The target is alanine racemase from Actinomycetes.

Target sequence: MLDVTRFESHVKELLGSRPHAIIDMRADAYGLTADLVISVLRDLGASEFLFDNTPLKGAGEYDVISGEELLGLAQGKPGFTTFSGTVINVKRVPAGQRISYGYTYETTGESTVALVALGYADGVLRRSSSRCPVRIGSATGIIAGRVAMDQFVVDLGDGEAQPGDTAVLWGNPVAGNPSIADWSRLTGVPGVAIHSTIGPRVTRSLELSVAS

Starting binder: HTIKEEAEEAIEEAKEVVEEAMKKLSPESAEILQETFEDPADAVRKNPNKGSVSRMEKMKVIAYLFLEQ

In silico complex, binder last:
Amino acid sequence: MLDVTRFESHVKELLGSRPHAIIDMRADAYGLTADLVISVLRDLGASEFLFDNTPLKGAGEYDVISGEELLGLAQGKPGFTTFSGTVINVKRVPAGQRISYGYTYETTGESTVALVALGYADGVLRRSSSRCPVRIGSATGIIAGRVAMDQFVVDLGDGEAQPGDTAVLWGNPVAGNPSIADWSRLTGVPGVAIHSTIGPRVTRSLELSVAS
Amino acid sequence: HTIKEEAEEAIEEAKEVVEEAMKKLSPESAEILQETFEDPADAVRKNPNKGSVSRMEKMKVIAYLFLEQ
């Protein structure tokens, strides 16, 4: 979920000339949890944190590293997190099939459709409905119709999937995943706000990337 | 001073913050912000006590993030 190696390298760059900056930790470190992020950042020399959920413009006389800077999004980086869920059902459906919550989506051809066990209660944006890409295996499909409370459907077209597969909503585009920037562009929601919507039942985990 | 009073204050503050953001944002951005929030009935069912306060704090920060764009 969090690439610690890339995140630490990024934060070292931020603190290099700004060693006394206050680090914006609003929204429980934008969904990463404050405890996790502080454990990483204190090893890098960070000492001042903003926990109060207040507007940043009121802190104008202080040097503040914003959430958008912290997550790399202000610098045009893809970020350091991956948001994924599990495929729980797969069907092959004919052209003209109405699917998803509310039956607002209709297939244009014969398609593989995958049901993913994540919904808007987990932080999947309702606005991602029929807008946002999701990668399953080697295929990328589009969210089909409305995102439900606990699940959504992906139209993979001719792609393949099976129950137990990982569905990546956004992650590192170098690995072939959709990016949080893609989701932001397609939904109109700021990327740092998308990151903040991740719900409490989504597992937070650490990943170490190794140069090979 | 009570946990109930603190929760009610947090909920009211978050509602005020979202309302003010809706007035300051363009109609398009206000619509996007509105769609970002989950159904209030679902929020109550999911975490009626502690979840409500945490959810309201998150909604408040999301509104600030829209304005800070």

All structures and binding outcomes here are computed predictions, and none has been measured.

## Mutant 1

I32→L/F66→L changes two hydrophobic binder residues. I32, in helix 2, rests on target R127, G188 and V189, and F66, in helix 3, on target V189 and P190. Against the starting design, predicted binding is worse. The mutant finds no reliable pose, which suggests that shape matters at one or both sites. Neither swap is kept.

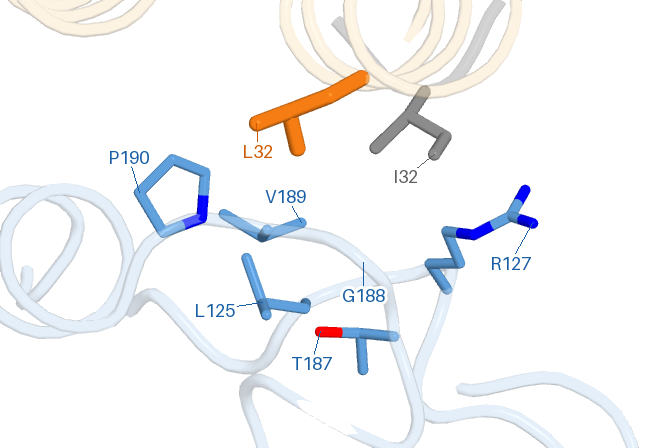
I32→L laid onto the earlier pose near target R127, G188 and V189, with the old side chain gray, the new one orange and target residues blue. Throughout, dashed lines are the polar contacts of just the one model drawn; only those that persist from model to model count as bonds in the text.

## Mutant 2

I32→V/R45→T/Q69→L shortens I32, replaces an arginine with no steady target contact, and changes the terminal glutamine that lies on target P190. The mutant is predicted to bind more weakly. Its placement is uncertain, so a poorer fit at target V189 is only a guess. The starting design remains the working design.

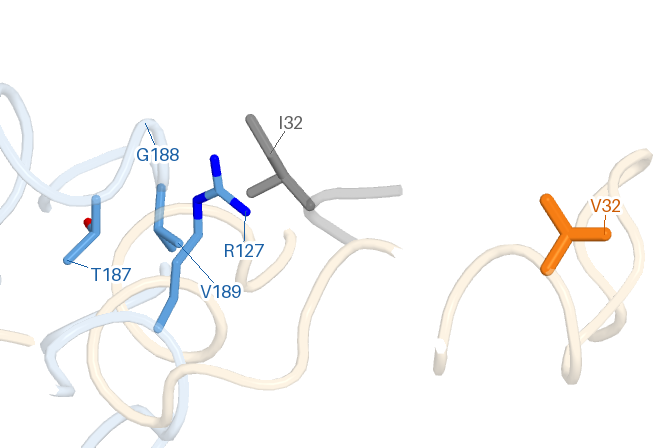
I32→V laid onto the earlier pose near target R127, G188 and V189.

## Mutant 3

Y64→H/L65→N alters neighbors in helix 3. Y64 lies against target N53, T54 and P55, and L65 against target Y30, V192 and A193. With these swaps, computed affinity falls, and both are dropped. No convincing pose emerges, but asparagine is a plausible liability: its amide would give up water to face a largely nonpolar patch.

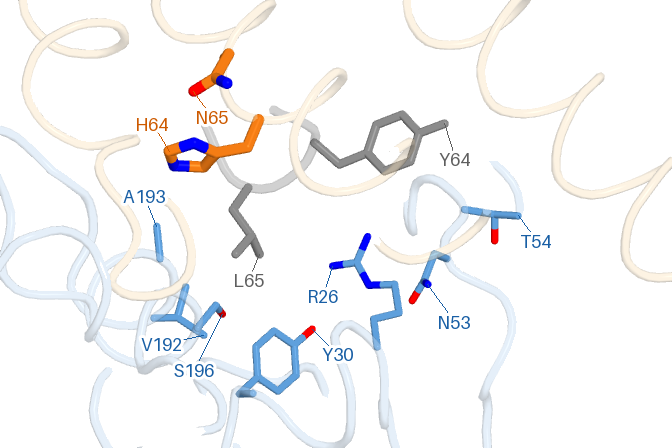
Y64→H/L65→N laid onto the earlier pose near target R26, Y30, N53, T54, V192 and A193.

## Mutant 4

A43→V/R55→E changes a residue in helix 2 and one in helix 3, neither in steady contact with the target. With the pair in place, the target is predicted to be engaged better, and this becomes the working design.

E55 now touches target P200, and the backbone of binder F37 hydrogen-bonds to target R126. V43 makes no steady contact in this model. Removing a positive charge may suit a site bordered by arginines, though the two swaps cannot be separated.

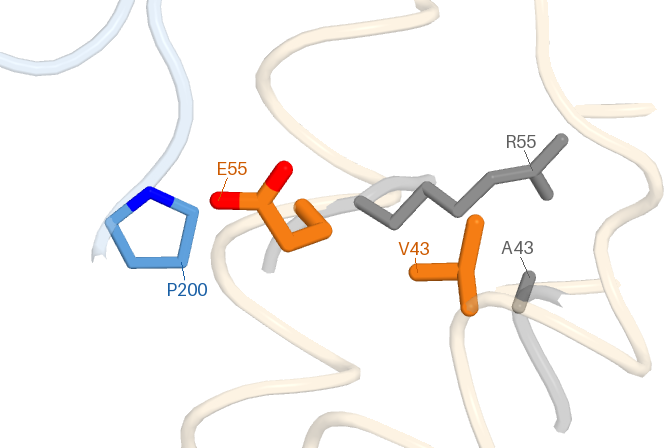
A43→V/R55→E, with target P200.

## Mutant 5

In K46→E/Y64→Q/E68→N, the old K46 only grazes target A121 and M149, while Y64 covers target N53 to P55. Binder E68 forms a salt bridge with target R26 and meets target L56 through packing and a backbone hydrogen bond. Predicted binding is lower, and the swaps are discarded.

E46 still brushes M149, Q64 hydrogen-bonds to R26, and N68 loses steady contact. Binder E38 gains a salt bridge to target R126, but the previous mutant's new contacts disappear. Leaving R26 without an acidic partner may contribute.

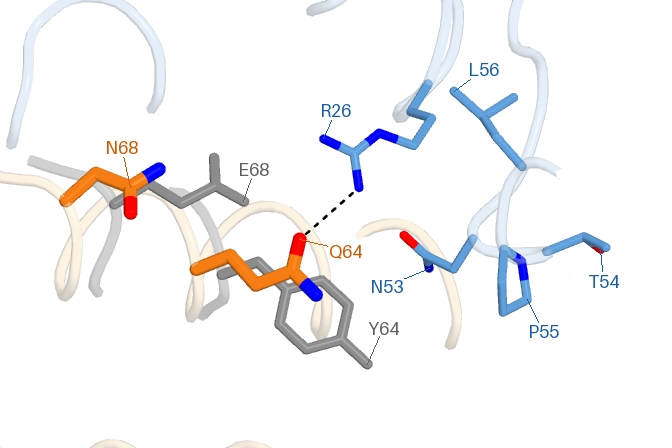
Y64→Q/E68→N near target R26, N53, T54, P55 and L56.

## Mutant 6

L65→I/Q69→L changes the leucine on target Y30, V192 and A193 and the glutamine on target P190. In silico, affinity declines sharply, so the working design stays. The model cannot place this mutant confidently. Isoleucine branches close to the backbone and may fit the patch poorly, but Q69→L could equally be responsible.

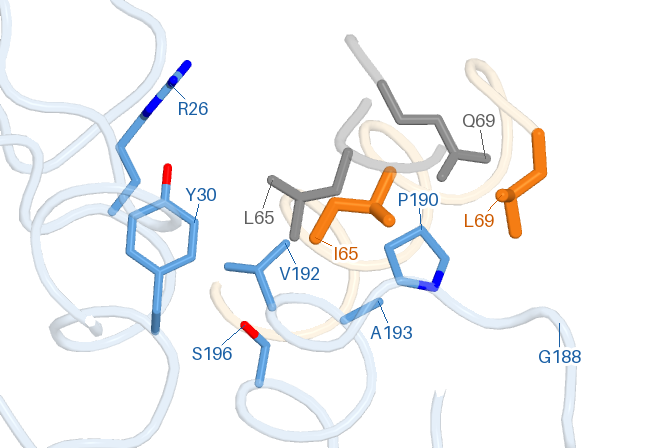
L65→I/Q69→L near target Y30, P190, V192 and A193.

## Mutant 7

K46→L/F66→V/E68→M replaces the lysine skimming target A121 and M149, the ring on target V189 and P190, and the acid paired with target R26. Predicted binding is far worse than the working design's, and nothing is kept. Without a dependable pose the cause is open, although valine would cover much less surface than phenylalanine.

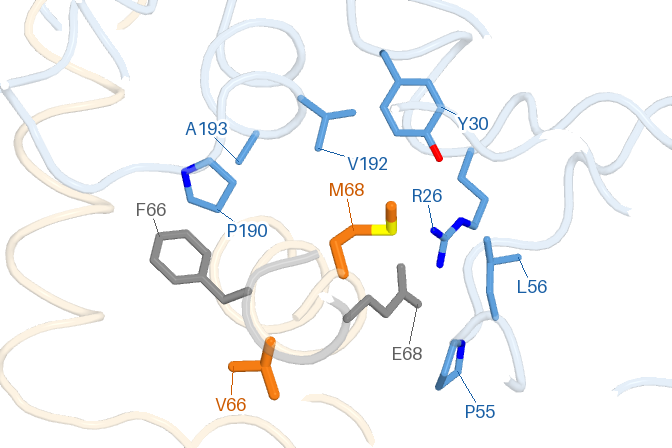
F66→V/E68→M laid onto the earlier pose near target R26, L56, P190 and V192.

## Mutant 8

P40→M/Y64→D replaces a helix 2 proline that has no steady target contact and the tyrosine on target N53, T54 and P55. The mutant is predicted to bind far more tightly and becomes the working design.

D64 forms a salt bridge with target R26 and a hydrogen bond to target N53. M40 makes no steady contact, but helix 2 engages differently: binder T36 meets target L125, and D39 packs against target Y120 and hydrogen-bonds to the R126 backbone. Contacts made by binder F37, E38 and E57 are lost. Aspartate offers R26 a charge that tyrosine, histidine and glutamine cannot, while removing proline may let helix 2 settle better. Either could explain the gain.

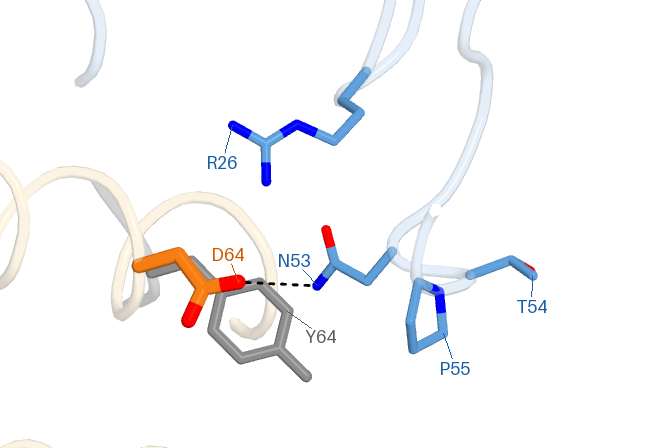
Y64→D near target R26, N53, T54 and P55.

## Mutant 9

I32→G/D39→F/K58→S touches both binding helices. I32 sits on target R127, G188 and V189. D39 lies against target Y120 and holds R126 by a salt bridge and a backbone hydrogen bond. K58 touches target A27 and hydrogen-bonds to the backbone of S196 and I198, near the like charge of R204.

Computed affinity falls steeply, and the swaps are dropped. No trustworthy pose remains, probably because hydrophobic packing, a charge pair and the lysine's reach are removed together.

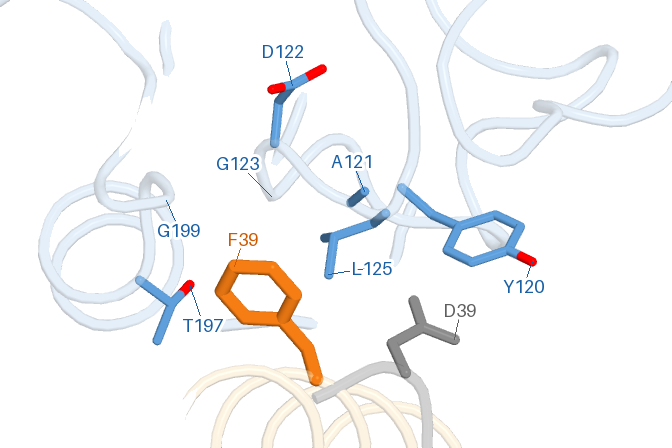
D39→F near target Y120, A121 and L125.

## Mutant 10

In K23→E/V43→A/K50→F, neither lysine has a steady target contact, while V43 by now rests on target Y120 and A121. The target is predicted to be engaged about as well as before, so the working design stands.

A43 keeps only A121, F50 reaches target P200, and E23 stays out of contact. Binder D42 trades its hydrogen bond with target Y120 for a salt bridge with R126, and K58 and D64 lose hydrogen bonds to target S196 and N53. Gains and losses may cancel.

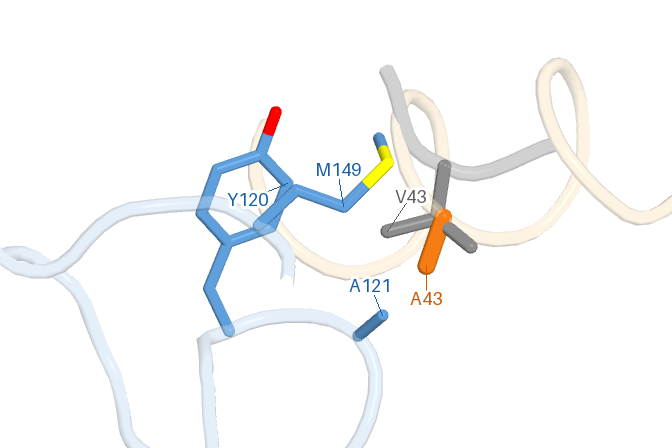
V43→A near target Y120, A121 and M149.

## Mutant 11

K60→R/L65→F changes a lysine that just brushes target N53 and the leucine on target Y30, V192 and A193. Predicted binding is roughly steady, and neither swap is carried forward.

R60 makes no steady contact. F65 keeps the leucine's partners and adds target R26 and A27, while binder K58 leaves A27 and D64 loses its bond to N53. The patch appears to have room for a ring, with no evident benefit.

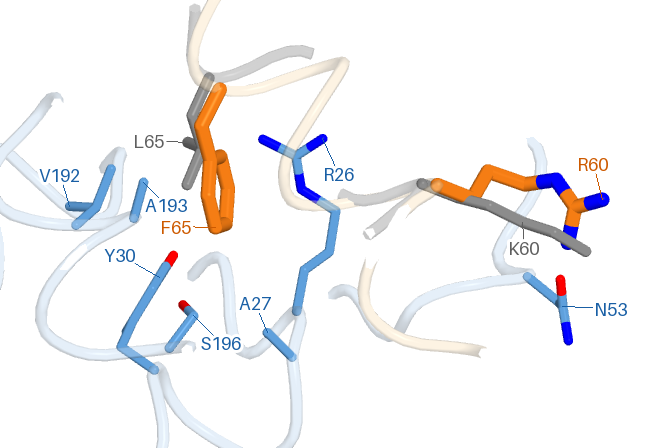
K60→R/L65→F near target R26, A27, Y30, N53, V192 and A193.

## Mutant 12

D39→T/F66→Y replaces the aspartate bound to target Y120 and R126 and adds a hydroxyl to the ring on target V189 and P190. In silico, affinity declines, and both swaps are set aside.

T39 still touches Y120 and R126 but loses the salt bridge and hydrogen bond. Y66 keeps only P190, and binder T36 comes away from target L125. The missing charge pair is a likely cause, though the ring's reduced packing may share the blame.

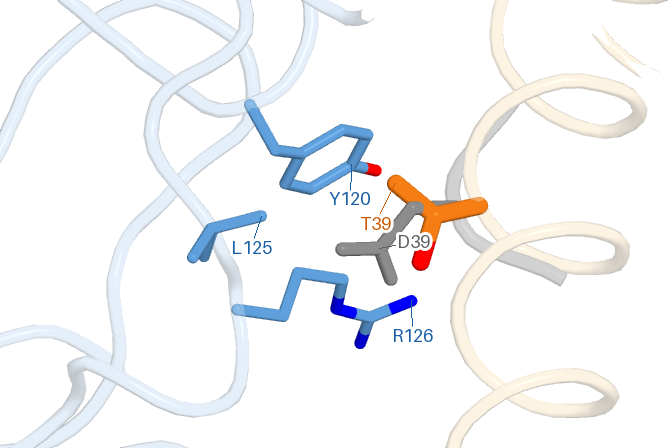
D39→T near target Y120, L125 and R126.

## Mutant 13

V61→A/E68→M trims the valine on target R26 and A27 and neutralizes the binder glutamate paired with R26. Predicted binding is judged about equivalent, leaving the working design unchanged.

A61 retains A27, and M68 lies against R26. Binder I62, L65 and F66 pick up target T197, R26 and A193, respectively. This added packing may offset the lost salt bridge.

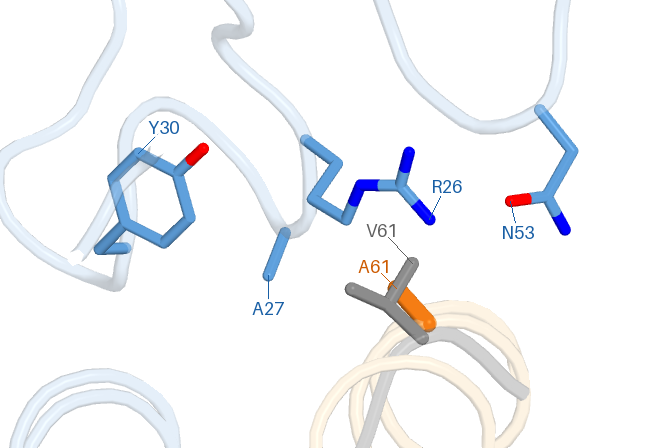
V61→A near target R26, A27, Y30 and N53.

## Mutant 14

E55→D/E68→M shortens the acid on target P200 and again replaces the one paired with target R26. Mutant and working design are predicted to bind about the same, and the swaps are not kept.

D55 barely reaches P200, M68 has no steady contact, and binder D64 loses its hydrogen bond to target N53. With mutant 13, this suggests that the binder's E68 salt bridge is dispensable, perhaps because D64 now supplies an acid near R26.

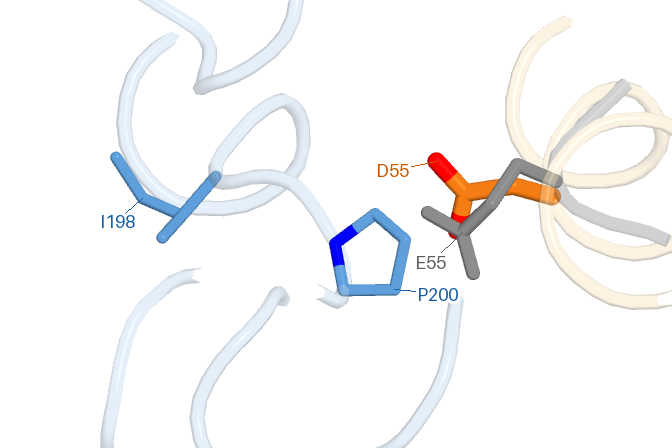
E55→D near target I198 and P200.

## Mutant 15

T36→V/G51→E/M59→A changes the threonine on target L125 and two helix 3 residues without steady target contacts. With these swaps, predicted affinity rises, and all are carried forward.

V36 keeps L125 and adds target V189, E51 reaches target P200, and A59 remains out of contact. Trading threonine's hydroxyl for a methyl plausibly suits these nonpolar partners, and replacing glycine may steady helix 3. No mutant tests these effects separately.

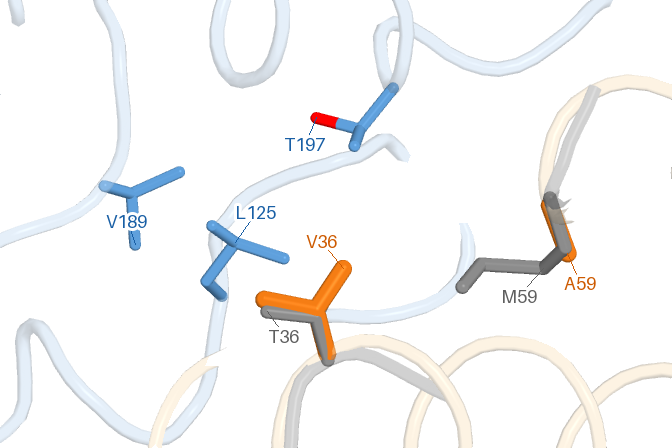
T36→V/M59→A near target L125, V189 and T197.

## What the predictions favor

Mutant 15 is the best design overall, with a confidently modelled interface and far better predicted binding than the start. It carries T36→V/P40→M/A43→V/G51→E/R55→E/M59→A/Y64→D.

Final binder: HTIKEEAEEAIEEAKEVVEEAMKKLSPESAEILQEVFEDMADVVRKNPNKESVSEMEKAKVIADLFLEQ

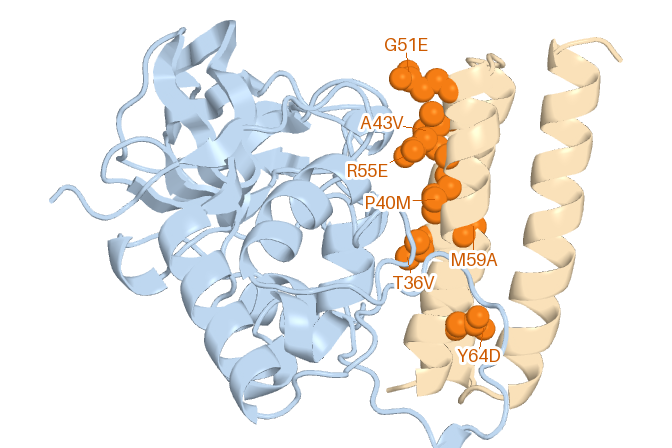
The whole final complex, with the target pale blue, the binder pale orange and side chains that differ from the start as orange spheres.

The predictions favor hydrophobic contacts flanked by acids facing the target's arginines, though every swap was tested alongside others. Binder I32, V36 and F66 gather around target V189, with V36 also on L125. Binder position 65 suits leucine or phenylalanine against target Y30, V192 and A193.

Among the binder's acids, E35 pairs with target R127, D39 with target R126, and E68 with target R26. Aspartate is the favored residue at binder position 64, although the final model shows only its hydrogen bond to target N53. Binder K58 bonds to the target backbone at S196 and I198, while E51 and E55 lie on target P200. Binder positions 43, 55, 60, 61 and 68 tolerate some change.

The changes to avoid are replacing binder I32, D39 or F66, putting asparagine or isoleucine at 65, and putting leucine at 69. Every mutant with one of these is predicted to bind worse, as is the one that shortens K58. Restoring binder P40 or Y64 would undo part of the pair behind the largest predicted gain.